Biochemist: Which surface of the target, the molybdopterin synthase sulfur carrier subunit from Bacillaceae, does this nanobody cover?

Target: MVKILFFAGLAEKTGKREMQIDEGTNWQVGQLRDWLQEQYPQAKSELSHSMIAVNEEYATKDEWINDQDVVAFIPPVSGG

Starting nanobody: QVQLVESGGGLVQAGGSLRLSCAASGLIGRVVFMGWFRQAPGKEREFVAAIFYGGSTTYADSVKGRFTISRDNSKNTQYLQMNSLKPEDTAVYYCAAQERISLDVYYYELYWGQGTQVTVSS

In silico complex, binder last:
Amino acid sequence: MVKILFFAGLAEKTGKREMQIDEGTNWQVGQLRDWLQEQYPQAKSELSHSMIAVNEEYATKDEWINDQDVVAFIPPVSGG
Amino acid sequence: QVQLVESGGGLVQAGGSLRLSCAASGLIGRVVFMGWFRQAPGKEREFVAAIFYGGSTTYADSVKGRFTISRDNSKNTQYLQMNSLKPEDTAVYYCAAQERISLDVYYYELYWGQGTQVTVSS
Repeated sequence: MVKILFFAGLAEKTGKREMQIDEGTNWQVGQLRDWLQEQYPQAKSELSHSMIAVNEEYATKDEWINDQDVVAFIPPVSGG
Repeated sequence: QVQLVESGGGLVQAGGSLRLSCAASGLIGRVVFMGWFRQAPGKEREFVAAIFYGGSTTYADSVKGRFTISRDNSKNTQYLQMNSLKPEDTAVYYCAAQERISLDVYYYELYWGQGTQVTVSS
């Protein structure tokens, strides 16, 4: 399973601070982002502009996701 | 209580340089990343740069090659060196930090500073 963390306005738009999915193992980060944009069309812009971390390290869209990975989406929206 | 205090903003001519600092206090867990976001008048806040716990860095495309983020681990302080500044870099710059707190499970919090003004005149 892959754990996803939503920060700031993403948590509000998705209705959750985190989720776990069976999908995402053997995906690249960009594929996970695209899949999330399909699940949460209302958050499409924020997901597109988010900084993405895998296991607390910066990740590019080409990075591969492994089982048990934690993927964080940090949008540029002010916390509050 | 966590506080992020920015400094180093100001007025500078195009082509000039500024160095921003952000000192963090009250953090008790791992600092997963520290970074900078900016907001120009009439625009949404946008990502600028971040440095992660393991030392990896990332930059917005608009600042790559001109801005450099660094960190002094002994002081929980991060720095943004801004070179070759352009009028379009004019914005309020906000420091951000993500903390992971380890108890029975991991808890993540995202903190923001109050912002510092950077103005680049042509």

Structural biologist: The surface in question is a face of strands and their adjoining loops. Every structure and outcome here is a computed prediction, not an assay result. Nanobody numbering is simply sequential.

Biochemist: Is the candidate with R30E, S56D and Y108L a weaker or stronger partner?

Structural biologist: The start has no reliable pose, so its contacts are unknown. Weaker, the prediction says. With one change in each CDR and still no settled pose, the cause is unclear.

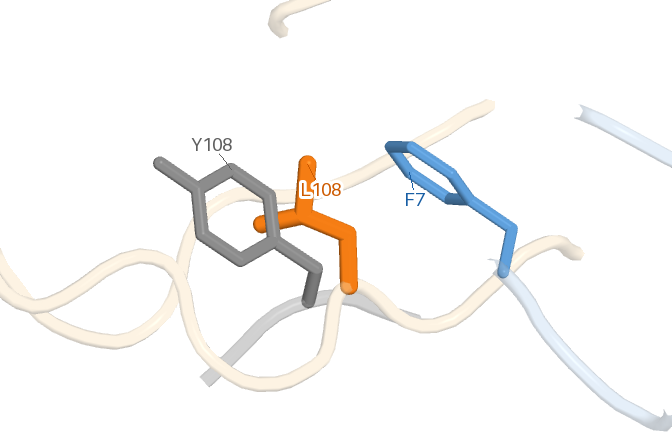
Y108L near target Phe7, with the old binder laid onto the new pose, the old side chain gray, the new orange and target residues blue. Here and below, any dashes link polar atoms that lie close in one sampled model; some don't hold up in repeat predictions, and the text doesn't count them.

Biochemist: What happens with R30F, F33Y and S56R?

Structural biologist: Predicted binding decreases. These CDR1 and CDR2 changes also leave the placement uncertain.

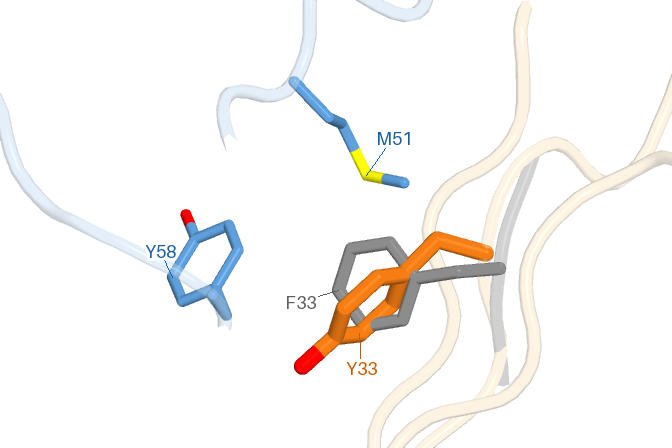
F33Y near target Met51 and Tyr58, with the old binder laid onto the new pose.

Biochemist: Would you keep T57Q in CDR2 with L110A in CDR3?

Structural biologist: Drop them; modelled binding suffers, with no dependable contacts to explain why.

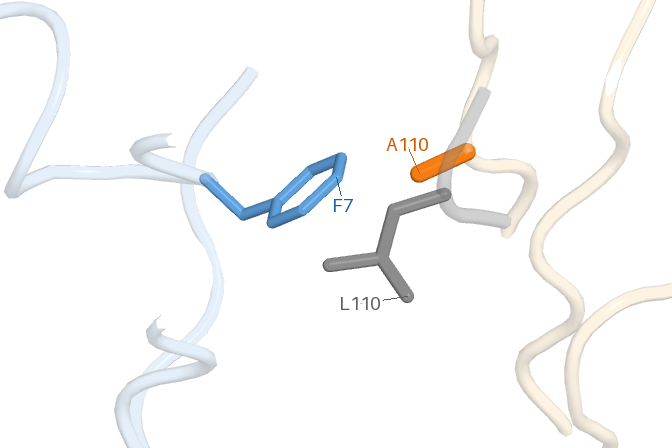
L110A near target Phe7.

Biochemist: Summarise the consequence of S56T with T58S.

Structural biologist: Essentially unaltered predicted binding. Both CDR2 side chains remain small hydroxyl-bearing ones, the pose stays unresolved, and the start remains the incumbent.

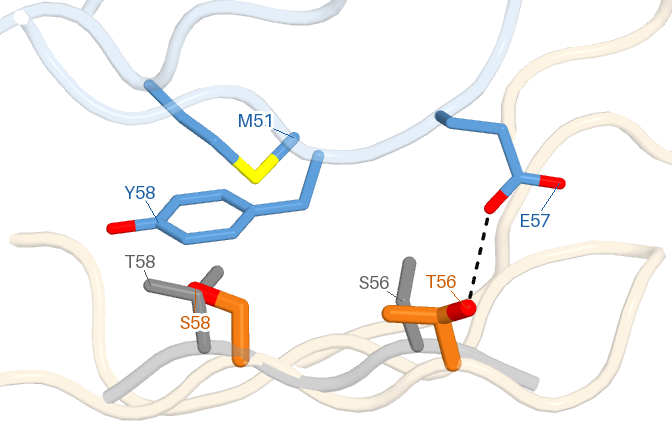
T58S and S56T near target Met51, Glu57 and Tyr58.

Biochemist: Does T58V with Q98F make a better binder?

Structural biologist: Yes, by prediction, and it becomes the incumbent. A credible pose emerges, with CDR2 Val58 against target Tyr58 and CDR3 Phe98 against target Phe7 and Ile74. Replacing polar groups with nonpolar ones probably suits these hydrophobic partners, though neither change is isolated.

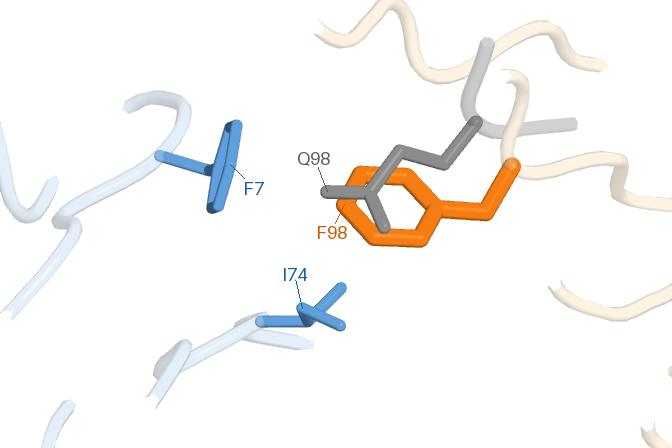
Q98F near target Phe7 and Ile74.

Biochemist: Is F52Y with R100L weaker or stronger?

Structural biologist: Binder Phe52 rests on target Met51, Glu56, Glu57 and Tyr58, while Arg100 forms a salt bridge with target Glu56. Weaker, the model suggests, and the pose becomes uncertain. Losing the charge pair or burying a hydroxyl could be responsible.

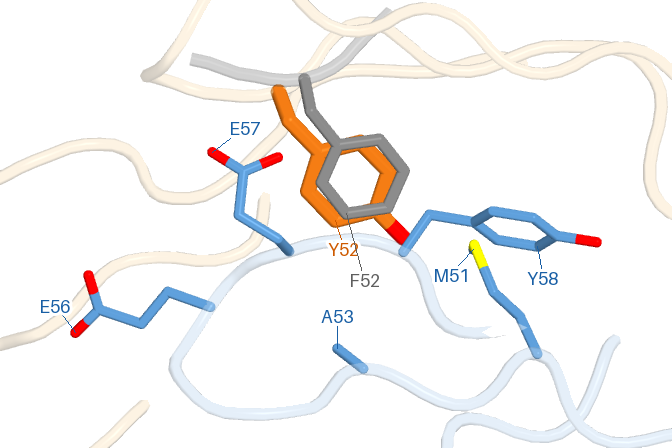
F52Y near target Met51, Ala53, Glu56, Glu57 and Tyr58.

Biochemist: What do F33Y and V58L do to binding?

Structural biologist: CDR1 Phe33 lies against target Met51 and Ile74, and Val58 against target Tyr58. Computed binding decreases, and no clear pose survives. The hydroxyl may suit that greasy patch poorly, or leucine may fit less neatly than valine.

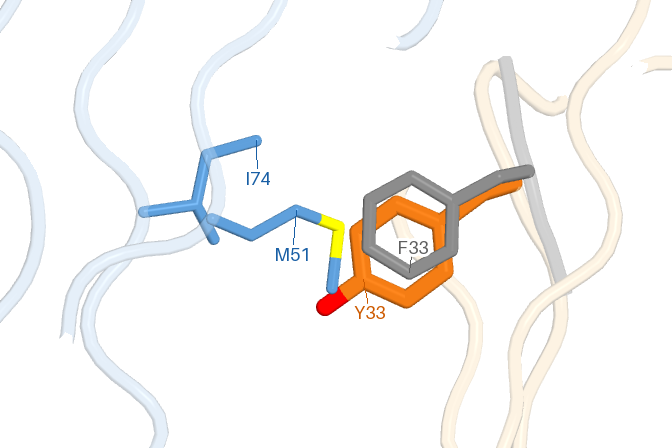
F33Y near target Met51 and Ile74.

Biochemist: Keep or drop S56L, V58W and R100Y?

Structural biologist: Binder Ser56 hydrogen-bonds to target Glu57, while Val58 and Arg100 meet target Tyr58 and Glu56 respectively. Drop them; predicted binding suffers badly. The pose is unreliable, but removing two polar interactions while adding bulk is a plausible cause.

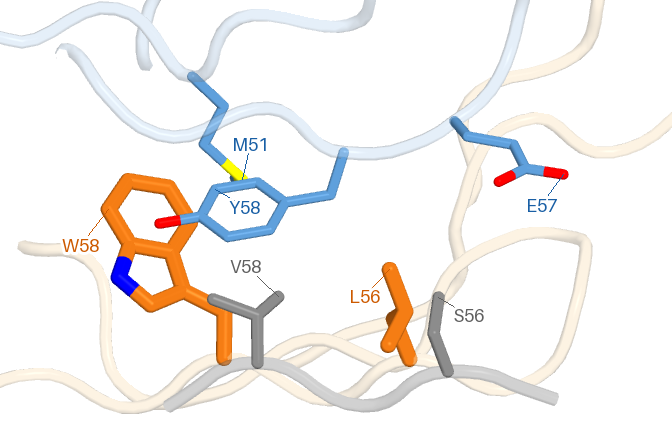
V58W and S56L near target Met51, Glu57 and Tyr58.

Biochemist: Sum up F33M, Y106D and Y107F.

Structural biologist: Binder Phe33 covers target Met51 and Ile74. In CDR3, Tyr106 lies across target Lys3, Leu5 and Val70, and Tyr107 grazes target Arg17. Expected binding is about unaltered, so the incumbent stays. Met33 retains only target Met51 and Phe107 has no stable partner, but binder Asp106 and Glu109 form salt bridges with target Lys3 and Arg17 respectively. New charge pairs may offset lost packing.

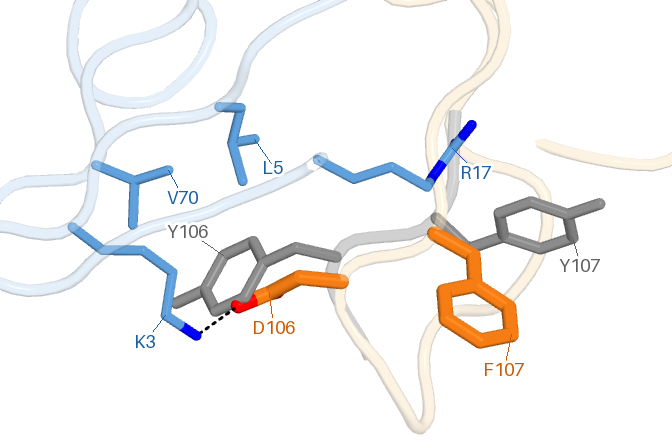
Y106D and Y107F near target Lys3, Leu5, Arg17 and Val70.

Biochemist: Does the candidate with Y53W, Y106P and Y107D beat the incumbent?

Structural biologist: Binder Tyr53 has no lasting contact; Tyr106 and Tyr107 sit as just described. Yes, it is the better predicted binder, and all three carry forward. Pro106 touches only target Val70, Trp53 and Asp107 hold nothing steadily, and binder Ser56 loses its hydrogen bond. The contacts don't explain the gain, though proline might stiffen CDR3.

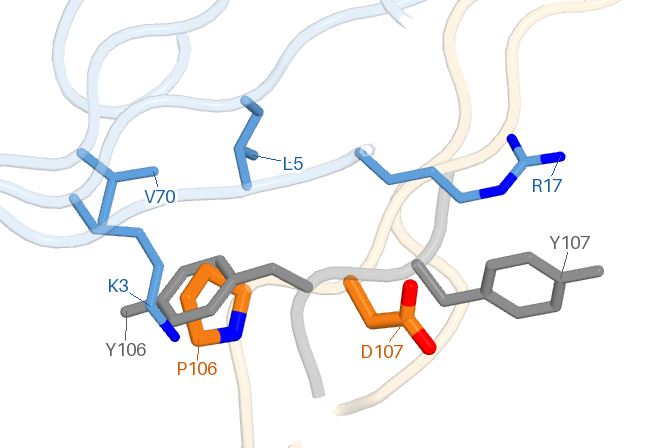
Y106P and Y107D near target Lys3, Leu5, Arg17 and Val70.

Biochemist: Is S56V with L103P a weaker or stronger partner?

Structural biologist: Binder Ser56 now just brushes target Glu57, and Leu103 has no regular partner. Stronger, it appears from the prediction, making this the incumbent. Neither new residue engages the target consistently, so any effect may be indirect, perhaps through loop shape.

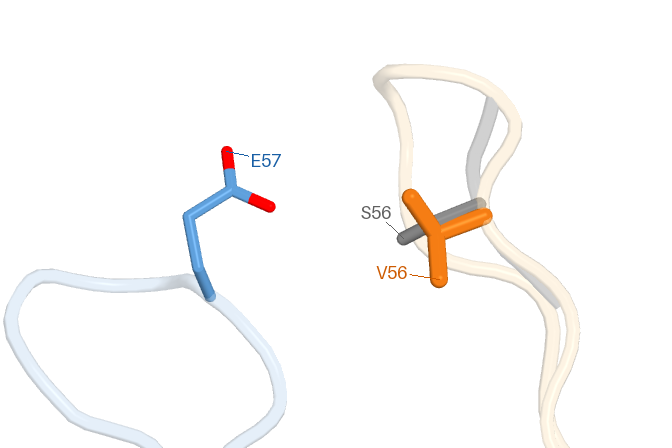
S56V near target Glu57.

Biochemist: Suppose F52W, G54Y and V56L go in. What happens?

Structural biologist: Of these CDR2 residues, only Phe52 makes steady contact, with target Met51 and the Glu56 to Tyr58 loop. Predicted binding increases greatly, and all three stay. Trp52 keeps those contacts and reaches target Ala53. Tyr54 lies on target Glu57 and hydrogen-bonds to the backbone of target Tyr58, a residue Leu56 also leans on. Binder Trp53 gains a hydrogen bond to the target's Glu56 backbone. Together, the larger side chains probably fit this loop more completely.

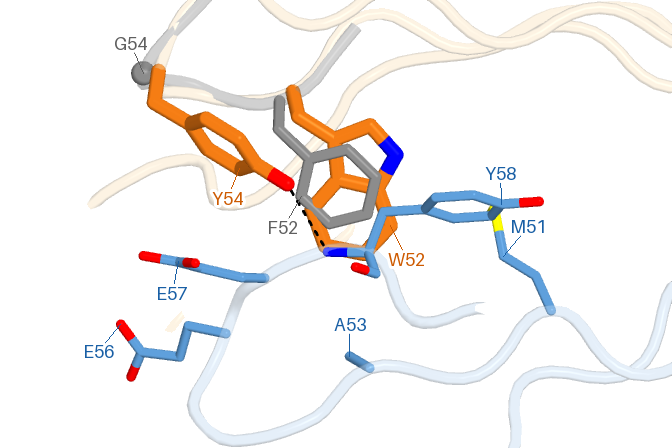
F52W and G54Y near target Met51, Ala53, Glu56, Glu57 and Tyr58.

Biochemist: Would you keep Y54G with L56F?

Structural biologist: Binder Tyr54 holds target Glu57 and Tyr58, and Leu56 meets the latter. Drop them; computed binding suffers. Phe56 still reaches target Tyr58, but Gly54 loses contact and binder Trp53 loses its hydrogen bond. That suggests Tyr54 supports its neighbour, although L56F may share the blame.

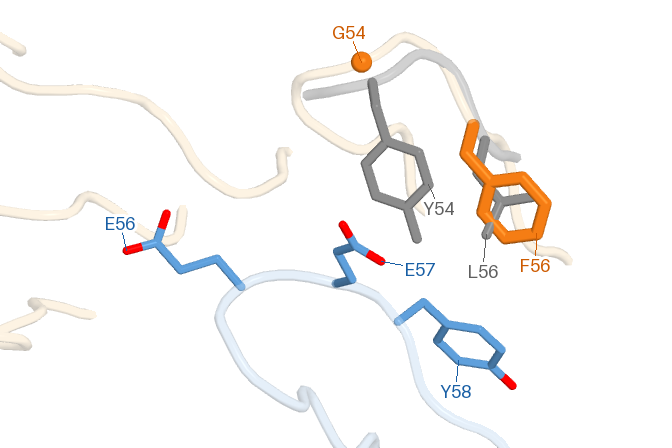
Y54G and L56F near target Glu56, Glu57 and Tyr58.

Biochemist: Summarise F33Y with P106S.

Structural biologist: Binder Phe33 sits on target Met51 and Ile74, and Pro106 on target Val70. Sharply reduced predicted binding. Tyr33 loses target Ile74, and Ser106 merely skims target Lys3 and Leu5, though framework Arg45 gains target Val77. Both changes put hydroxyls beside hydrophobic surface, which probably weakens packing.

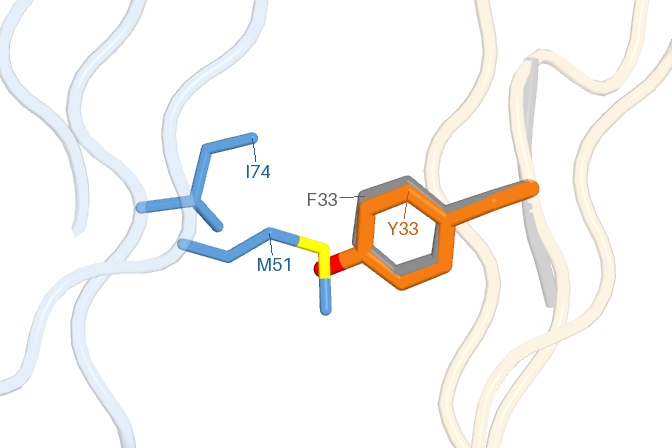
F33Y near target Met51 and Ile74.

Biochemist: Is F98W with Y108F better than the incumbent?

Structural biologist: Binder Phe98 contacts target Phe7 and Ile74; Tyr108 contacts target Leu5, Phe7 and Glu56, hydrogen-bonding to the last. No, it is predicted to be far poorer. Trp98 adds target Ala53, Glu56 and Ala72, and binder Arg100 presses on that glutamate, but Phe108 loses it and Pro106 leaves target Val70. The missing hydroxyl may be costly, or tryptophan may displace CDR3. More contact need not mean a better fit.

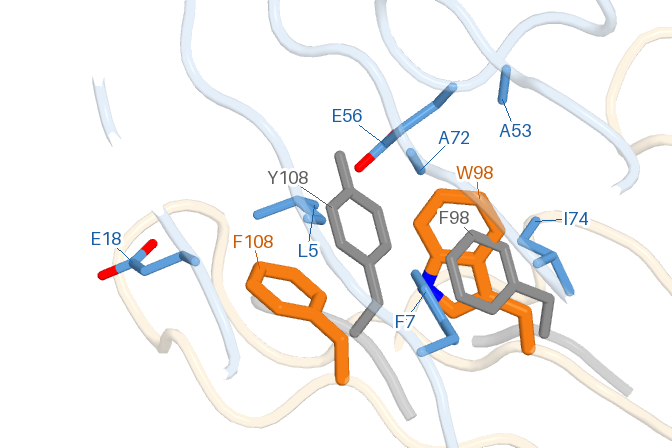
F98W and Y108F near target Leu5, Phe7, Ala53, Glu56, Ala72 and Ile74.

Biochemist: Weaker or stronger with V58W and F98I?

Structural biologist: Binder Val58 touches target Tyr58, and Phe98 spans target Phe7 and Ile74. Much weaker in the model, with no trustworthy pose. Tryptophan may be too large there, and isoleucine may be a poor substitute for a flat ring.

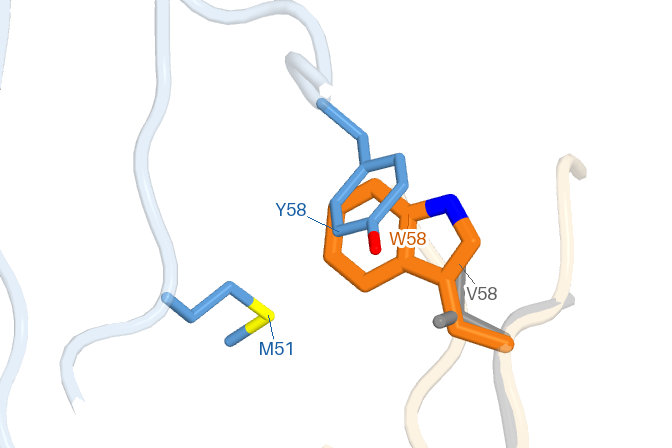
V58W near target Met51 and Tyr58, with the variant laid onto the earlier pose.

Biochemist: What follows from Y54N, F98L and S102D?

Structural biologist: Binder Tyr54 grips target Glu57 and Tyr58, Phe98 covers target Phe7 and Ile74, and Ser102 has no fixed partner. Expected binding decreases steeply. Asn54 and Asp102 make no persistent contact, and Leu98 keeps only target Phe7. Shrinking two aromatic residues probably loosens both patches.

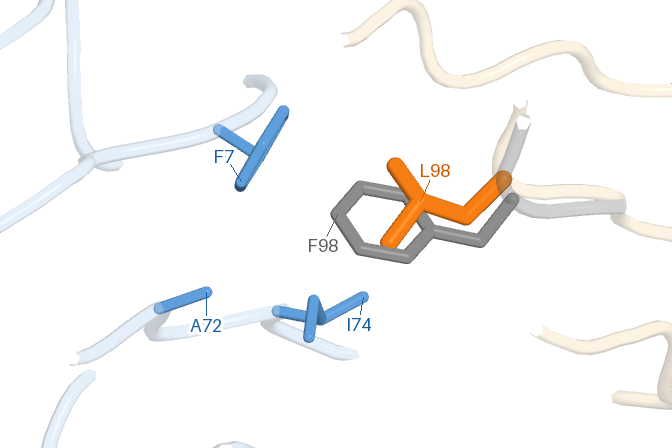
F98L near target Phe7, Ala72 and Ile74.

Biochemist: Which design is best overall?

Structural biologist: The incumbent carrying F52W, Y53W, G54Y, S56L, T58V, Q98F, L103P, Y106P and Y107D, predicted to bind far better than the start.

Its sequence: QVQLVESGGGLVQAGGSLRLSCAASGLIGRVVFMGWFRQAPGKEREFVAAIWWYGLTVYADSVKGRFTISRDNSKNTQYLQMNSLKPEDTAVYYCAAFERISPDVPDYELYWGQGTQVTVSS

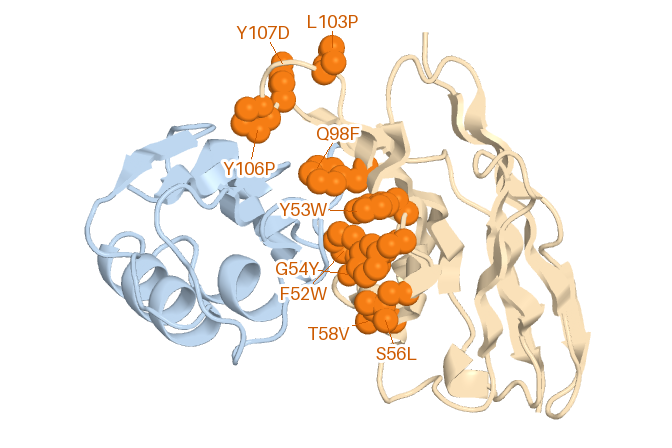
The final complex, with the target pale blue, the binder pale orange and side chains that differ from the start as orange spheres.

Biochemist: What does this target want from a binder?

Structural biologist: The predictions favor hydrophobic cover for its strands: binder Phe33, Phe98 and Tyr108 over target Met51, Ile74, Phe7 and Leu5, with Pro106 on target Val70. Framework Phe37, Arg45 and Trp112 meet target Pro76.

Along the target's Glu56 to Tyr58 loop, they favor large aromatics at binder positions 52 to 54, leucine at 56 and compact valine at 58. Target Glu56 takes salt bridges from binder Arg30 and Arg100 and a hydrogen bond from Tyr108.

They disfavor candidates with tyrosine at binder position 33, bulk at 58, or replacements for Tyr54, Phe98, Arg100 or Tyr108. Because the changes come in groups, each single-position preference remains an inference.